The starting design is an antibody Fv modelled against a gamma-butyrobetaine hydroxylase-like N-terminal domain-containing protein from Actinomycetota.

Target: MSPSASERQPDVTDITIERATMELRLEFDDGLSGTIGLTELRLNCPCATCRAARQAGRAPWPTSNSQQTLELTDASLVGAWGLGITWNDGHATGIYPFASLHDWIRLGRPGFTPDSGLGN

Starting Fv: VH: QVQLVQSGAEVKKPGSSVKVSCKASGYDFALSSDSWVRQAPGQGLEYLGIIFYINGKTNYNEKFKGRVTITADKSTSTAYMELSSLRSEDTAVYYCARREIRIISDEEDTFVWGQGTMVTVSS VL: DVVMTQSPLSLPVTLGQPASISCRSSQSLVGDNGRIKLYWFQQRPGQSPRRLIYEGSNRDSGVPDRFSGSGSGTDFTLKISRVEAEDVGVYYCMQHLKATWTFGQGTKLEIK

Structure prediction before any mutation:
């Protein structure tokens, strides 16, 4: 025994975005796994613009009065630490740290850890 | 598509160790993993272990715990499997297999096997 | 430990006829995130294995549409609608729940 995880956060070992069900599915090396809805990801985008909107009591999405259904158009890893997502509303500034996603799944709610860049 | 090229066949005496290499031609290490599987002559496939490139962590089949060590060198795109305290029943073809995960599920991930490395253990 | 049981272990088939291979697991292969952690591999004589089916039912690139995978939970089937000479070999199911892999015993498909 004696894992050396004291120096680092749990890391993602599997990540899948299922556009048909609008879900992000995650597995971590500490055995934690779960899902987060893509709409919840968009509404809780950690970028400065979205945080400011939530602080002002406004939803960060939709950004216009159009009848646009939310869609994820692209996703990629940002280094070994985060997930970047591009949305069909043109929003592409959200980078979700894996540590923040881990907290989200573990606690069942977004955005209560200000230093992680996730939240309101 | 990624290709995996393994090191050449080896003949070993009981009690010694063998280290098999597996070099990938198209390396993406973020959500990649390399697994090792063996096949004794005329037998089925048997899992040895896996290494995840994002954090270097390994998982081993309990049957081989204590005898198998899997490592990787990201700079050379090469994974290694070392099996110690060899016995005659360790005679097998040893395969590496690489999984590269596509984040968006409607894109196909890749899953590729190396050509295999014959390890013969005889006195 | 997840135990994987294949049947039949030997499958002689007439060219052009269908074939069906069963795989049963000792526990559900549906992960917490809804993905089915069941895979099928083909190993032709003298060759490395190749993946045919991933996550229960999805054909890998380059796999002919005569191959199909189905099933859920603990019971899975690989079907070949019309067996061709190139289909001779051994077929394995594999589970990938968490990081640990377990293979079925293999089903040897032969032309009779």
């Amino acid at each position: 025994m004696s894992p050396s995880a004291s120096e680092r956060q749990p890391d993602v070992t599997d990540i899948t975005i299922e556009r048909a069900t609008m879900e992000l599915r995650l597995e971590f090396d500490d055995g934690l796994s779960g899902t987060i809805g893509l709409t919840e990801l968009r509404l809780n985008c950690p970028c400065a613009t979205c945080r400011a909107a939530r602080q002002a009591g406004r939803a960060p999405w939709p950004t216009s009065n159009s009848q646009q259904t939310l869609e994820l158009t692209d996703a990629s890893l940002v280094g070994a630490w985060g997930l970047g997502i591009t949305w069909n509303d043109g929003h592409a500034t959200g980078i979700y740290p894996f540590a923040s996603l881990h907290d989200w799944i573990r606690l069942g709610r977004p955005g209560f850890t200000p230093d992680s860049g996730l939240g309101n | 598509q990624v290709q995996l090229v393994q090191s050449g066949a080896e003949v070993k005496k009981p009690g010694s160790s063998v280290k098999v290499s597996c070099k990938a031609s198209g390396y993406d290490f973020a959500l990649s993993s390399d697994s090792w599987v063996r096949q004794a002559p005329g037998q089925g496939l048997e899992y040895l272990g896996i290494i995840f490139y994002i954090n270097g962590k390994t998982n081993y089949n309990e049957k081989f715990k204590g005898r198998v060590t899997i490592t990787a060198d990201k700079s050379t795109s090469t994974a290694y499997m070392e099996l110690s305290s060899l016995r005659s029943e360790d005679t097998a073809v040893y395969y590496c297999a690489r999984r590269e995960i596509r984040i968006i599920s409607d894109e196909e991930d890749t899953f590729v096997w190396g050509q295999g490395t014959m390890v013969t253990v005889s006195s | 430990d997840v135990v994987m049981t294949q049947s039949p272990l030997s499958l002689p088939v007439t060219l052009g006829q269908p074939a069906s291979i069963s795989c049963r697991s000792s526990q559900s292969l549906v992960g917490d995130n809804g993905r089915i952690k069941l895979y099928w591999f083909q190993q032709r004589p003298g060759q490395s294995p190749r993946r045919l089916i991933y996550e229960g039912s999805n054909r890998d690139s380059g796999v002919p549409d005569r191959f199909s995978g189905s099933g859920s939970g603990t019971d899975f089937t690989l079907k070949i609608s019309r067996v061709e000479a190139e289909d001779v070999g051994v077929y394995y199911c594999m589970q990938h729940l968490k990081a640990t892999w377990t293979f079925g015993q293999g089903t040897k498909l032969e032309i009779k």

Binder residues carry HC (heavy chain) or LC (light chain), and unprefixed residues are the target's. Numbering runs sequentially along each chain rather than by an antibody scheme.

CDR-H3 lies along a target strand, with HC I103 and HC S105 hydrogen bonding backbone to backbone with I17. CDR-H1 touches I15 and L77, CDR-H2 sits by D11, T13 and A80, and CDR-L1 faces R25 and E27. All structures and effects here are computed, with no experimental confirmation. Each variant is built on and compared with the baseline, the best design so far.

## Variant 1: HC K57→N

Predicted affinity following HC K57→N turns out lower. This CDR-H2 lysine forms a salt bridge with D29, despite the like charge of R8 nearby. The variant cannot be placed reliably, but losing the positive charge is a plausible cost.

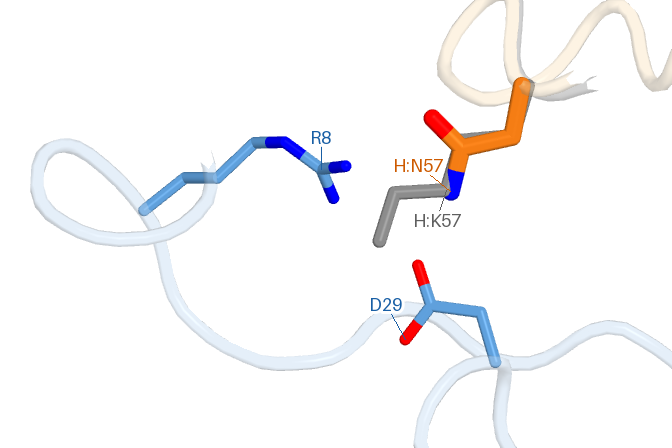
HC K57→N laid onto the baseline pose near R8 and D29, with the old side chain gray, the new one orange and target residues blue. Throughout, dashed lines are the polar contacts of just the one model drawn; only those that persist from model to model count as bonds in the text.

## Variant 2: LC N33→D

The modelled interface for LC N33→D is likely on a par with the baseline's. In CDR-L1, asparagine hydrogen bonds to R25 and E27. Aspartate instead makes a backbone hydrogen bond to target S33 and brings negative charge near E27. Gains and losses may cancel, and the baseline stays.

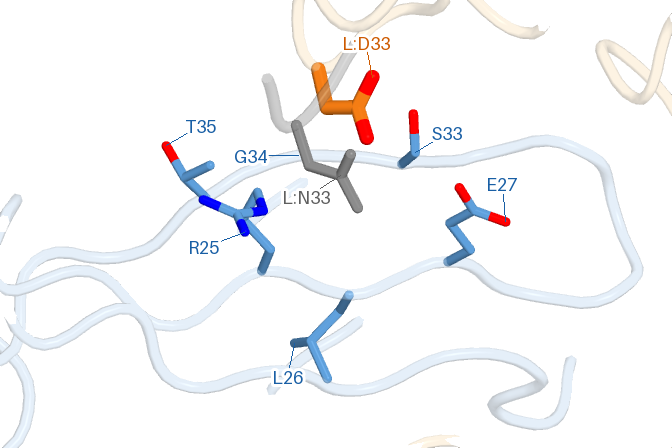
LC N33→D beside target R25, E27 and S33.

## Variant 3: HC L31→N

The predicted call on HC L31→N is reduced binding. This CDR-H1 leucine rests against I15 and L77. The new contacts are uncertain, but a polar amide probably suits that greasy patch poorly.

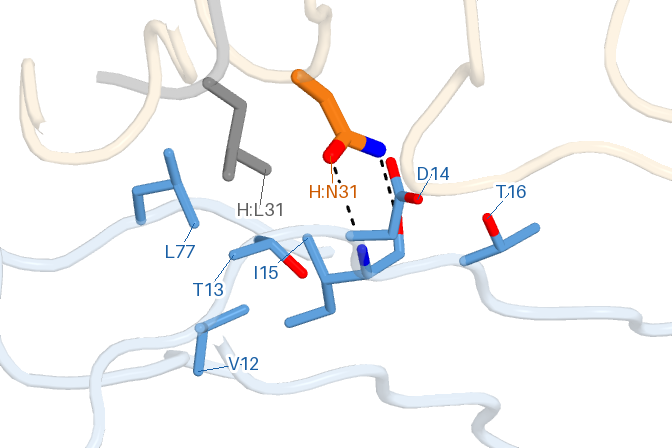
HC L31→N beside target I15 and L77.

## Variant 4: HC L31→T/HC I54→M

Affinity following HC L31→T/HC I54→M is predicted to fall. Threonine offers I15 and L77 less hydrocarbon, while flexible methionine replaces the CDR-H2 isoleucine touching A80. There is no dependable structure, and either mutation could be responsible.

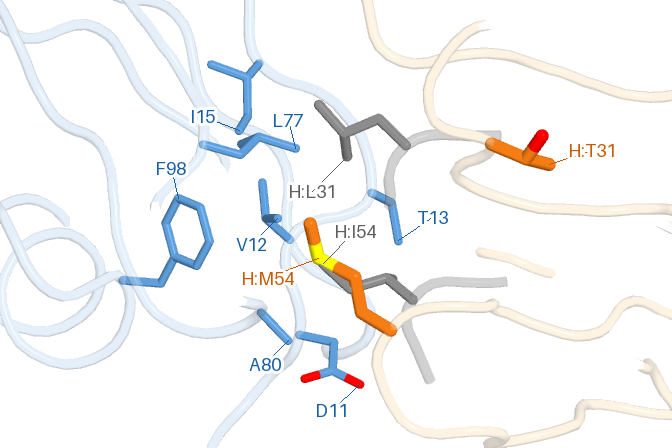
HC L31→T/HC I54→M with target I15, L77 and A80.

## Variant 5: HC I101→E/LC D32→L

The computed interface for HC I101→E/LC D32→L is likely worse than the baseline's. HC I101 in CDR-H3 lies against D14, whereas LC D32 only grazes target S33. Glutamate might repel D14, though the pose is unresolved and the leucine's effect cannot be separated.

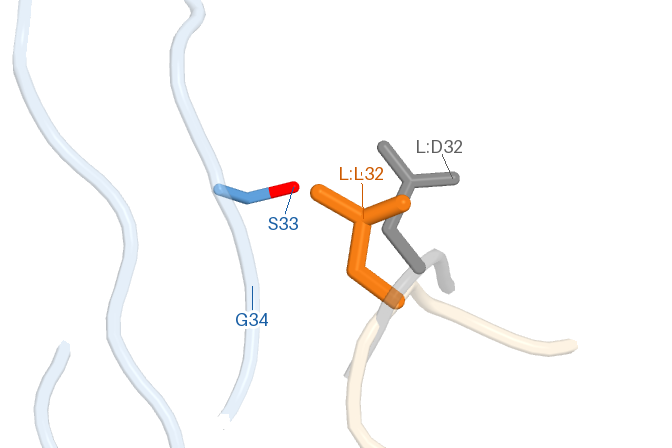
LC D32→L overlaid on the baseline pose near target S33 and G34.

## Variant 6: HC I104→V/LC N33→S

For HC I104→V/LC N33→S, the prediction is essentially unchanged binding. Valine trims a CDR-H3 side chain touching R19, L72 and D74, and serine shortens the residue facing R25 and E27. The pair seems tolerated, although its contacts are unclear, and it is not kept.

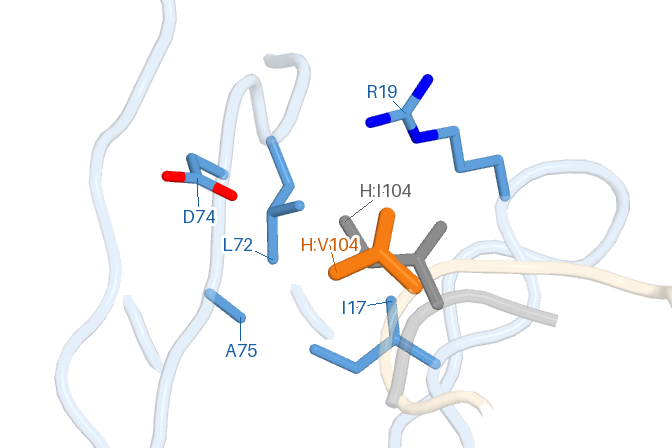
HC I104→V among target R19, L72 and D74.

## Variant 7: HC D106→Y

Modelled affinity following HC D106→Y comes out lower. The CDR-H3 aspartate pairs with R19. Wherever the tyrosine settles, which is uncertain, it cannot supply that salt bridge, and its bulk may add to the cost.

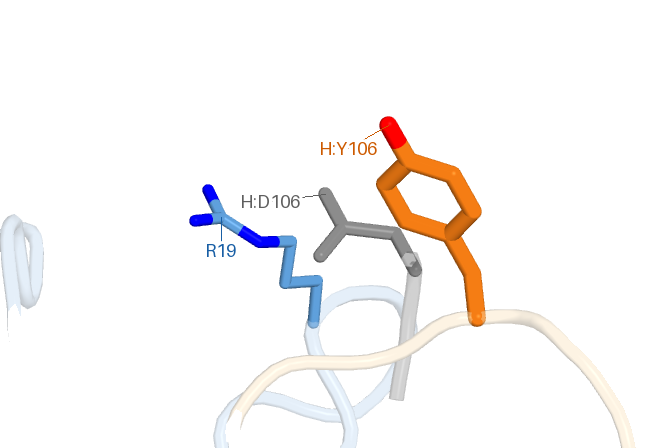
HC D106→Y next to target R19.

## Variant 8: HC L31→V

The predicted interface for HC L31→V likely falls short of the baseline's. Valine is hydrophobic but shorter than leucine, so reaching I15 and L77 may matter as well as being nonpolar. No trustworthy pose is available to check this.

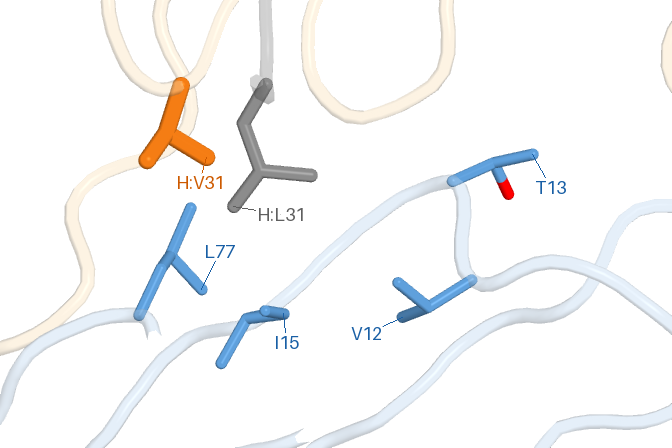
HC L31→V facing target I15 and L77.

## Variant 9: HC I103→Q/HC S105→R

HC I103→Q/HC S105→R is expected to reduce binding. Both original residues bond to the I17 backbone. The isoleucine also nestles among I17, S76, L77 and L83, and the serine hydrogen bonds to E18. A polar group in that pocket or a bulky arginine could upset the pairing, but the new geometry is undetermined.

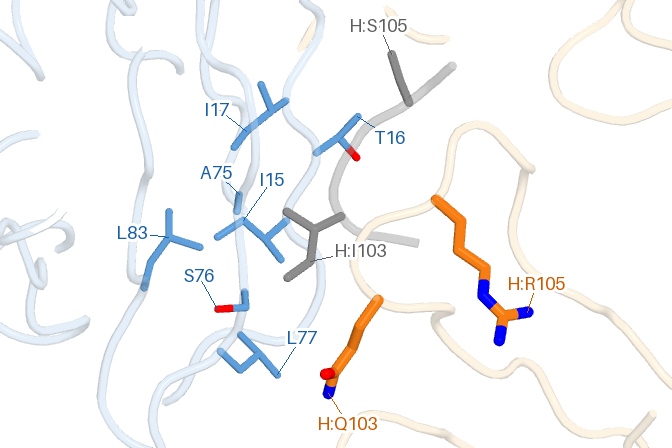
HC I103→Q/HC S105→R laid onto the baseline pose by target I17, L77 and L83.

## Variant 10: HC L31→N/HC E107→A

Computed affinity following HC L31→N/HC E107→A turns out lower. HC E107 in CDR-H3 has no lasting target contact, and the variant's placement is unclear. The asparagine was already unfavorable alone, so lost packing against I15 and L77 could suffice to explain this.

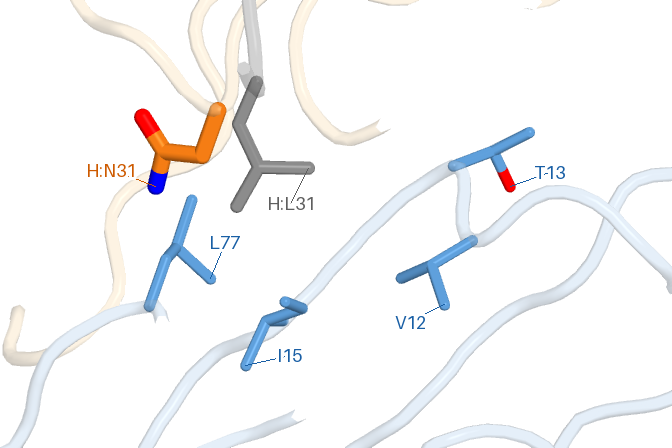
HC L31→N near target V12, I15 and L77.

## Variant 11: HC R99→S

The modelled interface for HC R99→S is likely poorer than the baseline's. This CDR-H3 arginine makes a salt bridge with D14. Short, neutral serine presumably leaves that charge unanswered, though no reliable structure shows it.

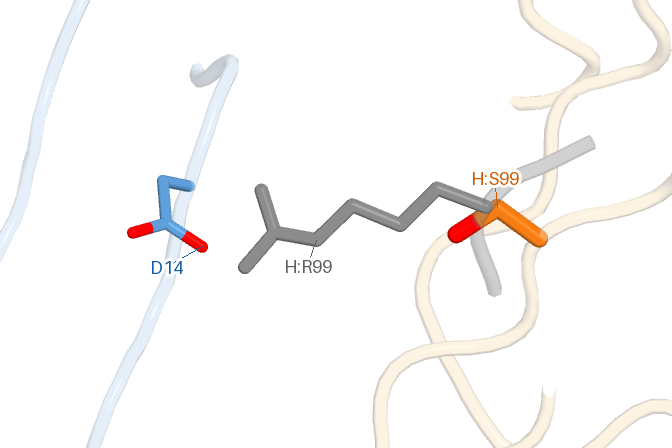
HC R99→S beside target D14.

## Variant 12: LC D32→G

The predicted call on LC D32→G is enhanced binding. Aspartate hardly reaches target S33, whereas glycine makes a backbone hydrogen bond to it. Glycine's conformational freedom may let CDR-L1 settle closer. This becomes the baseline.

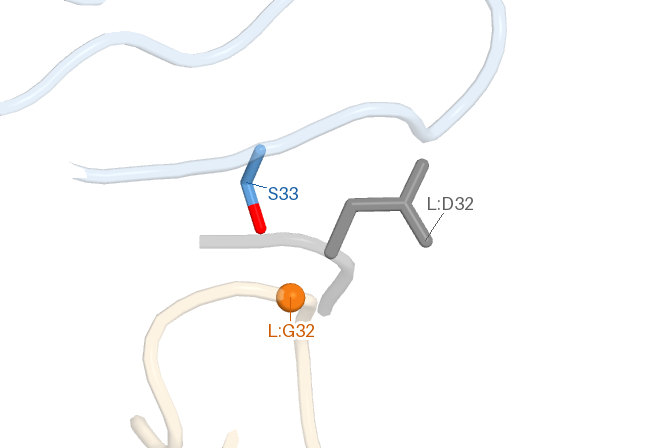
LC D32→G at target S33, with the old binder laid onto the new pose.

## Variant 13: HC I101→K/LC N33→D

Predicted affinity following HC I101→K/LC N33→D turns out much higher. Where isoleucine only leaned on D14, lysine keeps that contact, adds a salt bridge to it, and hydrogen bonds to T16 and the I15 backbone. LC N33 touches G34 in the current baseline, while aspartate also reaches R25 and target S33, albeit near negative E27.

Elsewhere, HC I103 gains A75, HC A30 loses L77, and HC N55 moves its hydrogen bond from D11 to the V12 backbone. The lysine's chemistry is a tempting explanation, but it is never tested alone, and the aspartate's neutral result came before LC D32→G. Both mutations carry forward.

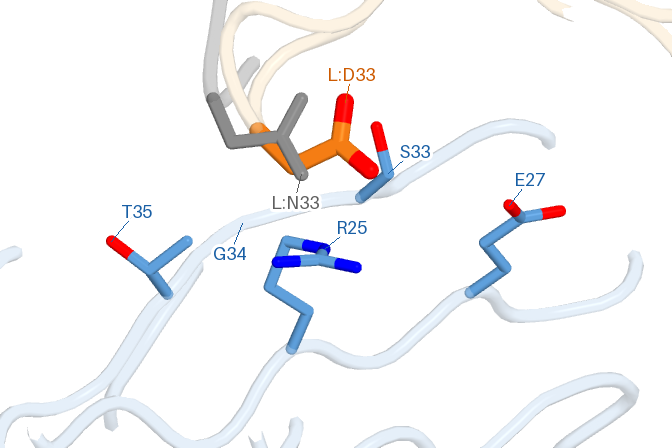
LC N33→D among target R25, E27, S33 and G34.

## Variant 14: HC K57→Y/LC A99→Y

The computed interface for HC K57→Y/LC A99→Y is likely worse than the baseline's. HC K57 now pairs with D11, and tyrosine trades that salt bridge for packing against T13 and D29. In CDR-L3, an alanine that skims D29 becomes a tyrosine touching T13. HC N55 also gains contact with D11, but the added packing apparently cannot replace the charge. Neither mutation is isolated.

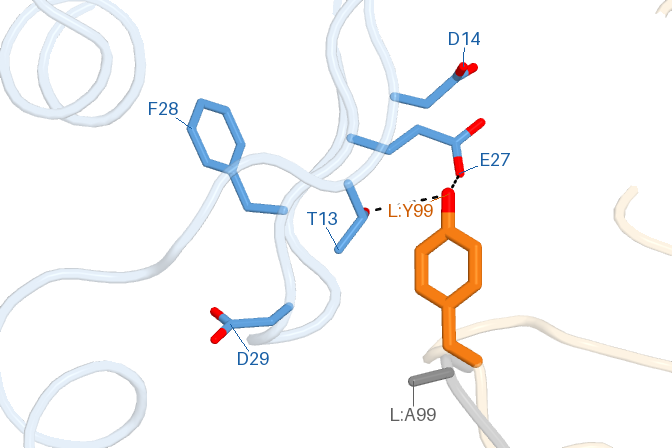
LC A99→Y near target T13 and D29.

## Variant 15: HC E107→G

HC E107→G is predicted to do little to binding. Neither residue holds a consistent contact with the target, which fits the result. The baseline keeps its glutamate.

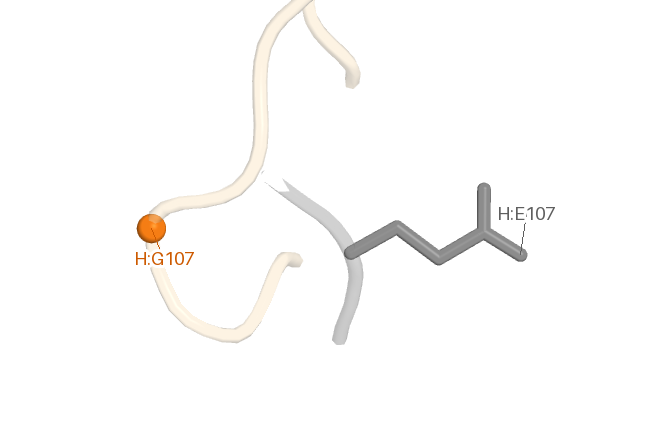
HC E107→G with the old binder laid onto the new pose and no target residue close enough to draw.

## Variant 16: HC L31→I/HC N55→H

Modelled affinity following HC L31→I/HC N55→H comes out higher. Isoleucine preserves leucine's size and its contact with I15. In CDR-H2, histidine keeps asparagine's hydrogen bond to the V12 backbone, adds one to the A80 backbone, and lies against D11, V12 and A80.

Meanwhile, HC I54 shifts from L77 and F98 to V12, and LC K37 comes near the like charge of R25. The histidine's extra contacts could explain the gain, but the two effects are not separated. Both mutations are kept.

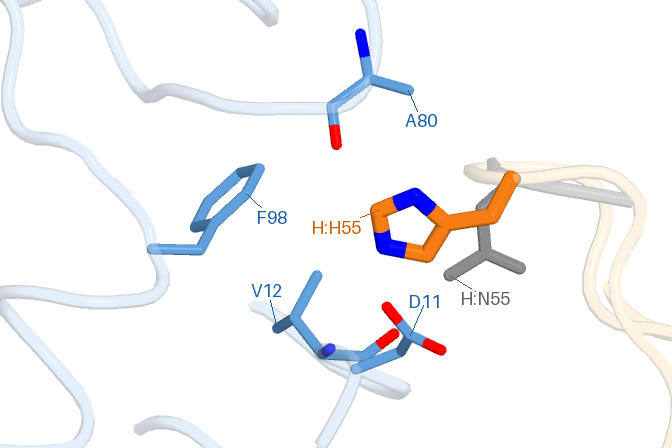
HC N55→H among target D11, V12, A80 and F98.

## What the predictions favor

The best design carries HC L31→I/HC N55→H/HC I101→K/LC D32→G/LC N33→D and is predicted to bind far better than the start.

Final Fv: VH: QVQLVQSGAEVKKPGSSVKVSCKASGYDFAISSDSWVRQAPGQGLEYLGIIFYIHGKTNYNEKFKGRVTITADKSTSTAYMELSSLRSEDTAVYYCARREKRIISDEEDTFVWGQGTMVTVSS VL: DVVMTQSPLSLPVTLGQPASISCRSSQSLVGGDGRIKLYWFQQRPGQSPRRLIYEGSNRDSGVPDRFSGSGSGTDFTLKISRVEAEDVGVYYCMQHLKATWTFGQGTKLEIK

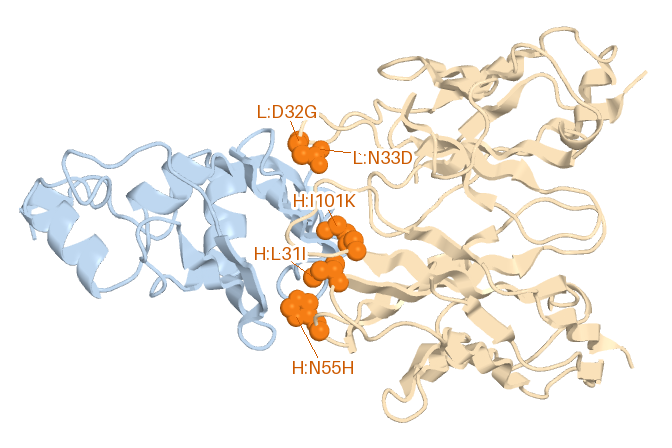
The whole final complex, with the target pale blue, the binder pale orange and side chains that differ from the start as orange spheres.

The predictions favor a CDR-H3 paired with the I17 backbone through HC I103 and HC S105, with the isoleucine tucked against L77 and L83. Around it, they favor positive side chains facing the target's acids: HC R99 and HC K101 at D14, and HC K57 near D11 or D29.

HC 31 suits a leucine-sized hydrophobe against I15, and HC 55 accommodates a hydrogen-bonding ring between V12 and A80. In CDR-L1, glycine suits LC 32, where the backbone meets target S33. In the final model, LC D33 and LC E55 pair with R25, while LC R35 and LC K37 pair with E18 and E27, respectively.

HC 107 looks tolerant, and HC 104 may accept valine. The predictions argue against shorter or polar residues at HC 31, removing the charge at HC 57 or HC 99, and tyrosine at HC 106, although the original salt bridge there is absent from the final model. On the weaker evidence of paired mutations, they also discourage an acid at HC 101, and a polar HC 103 combined with a bulky HC 105.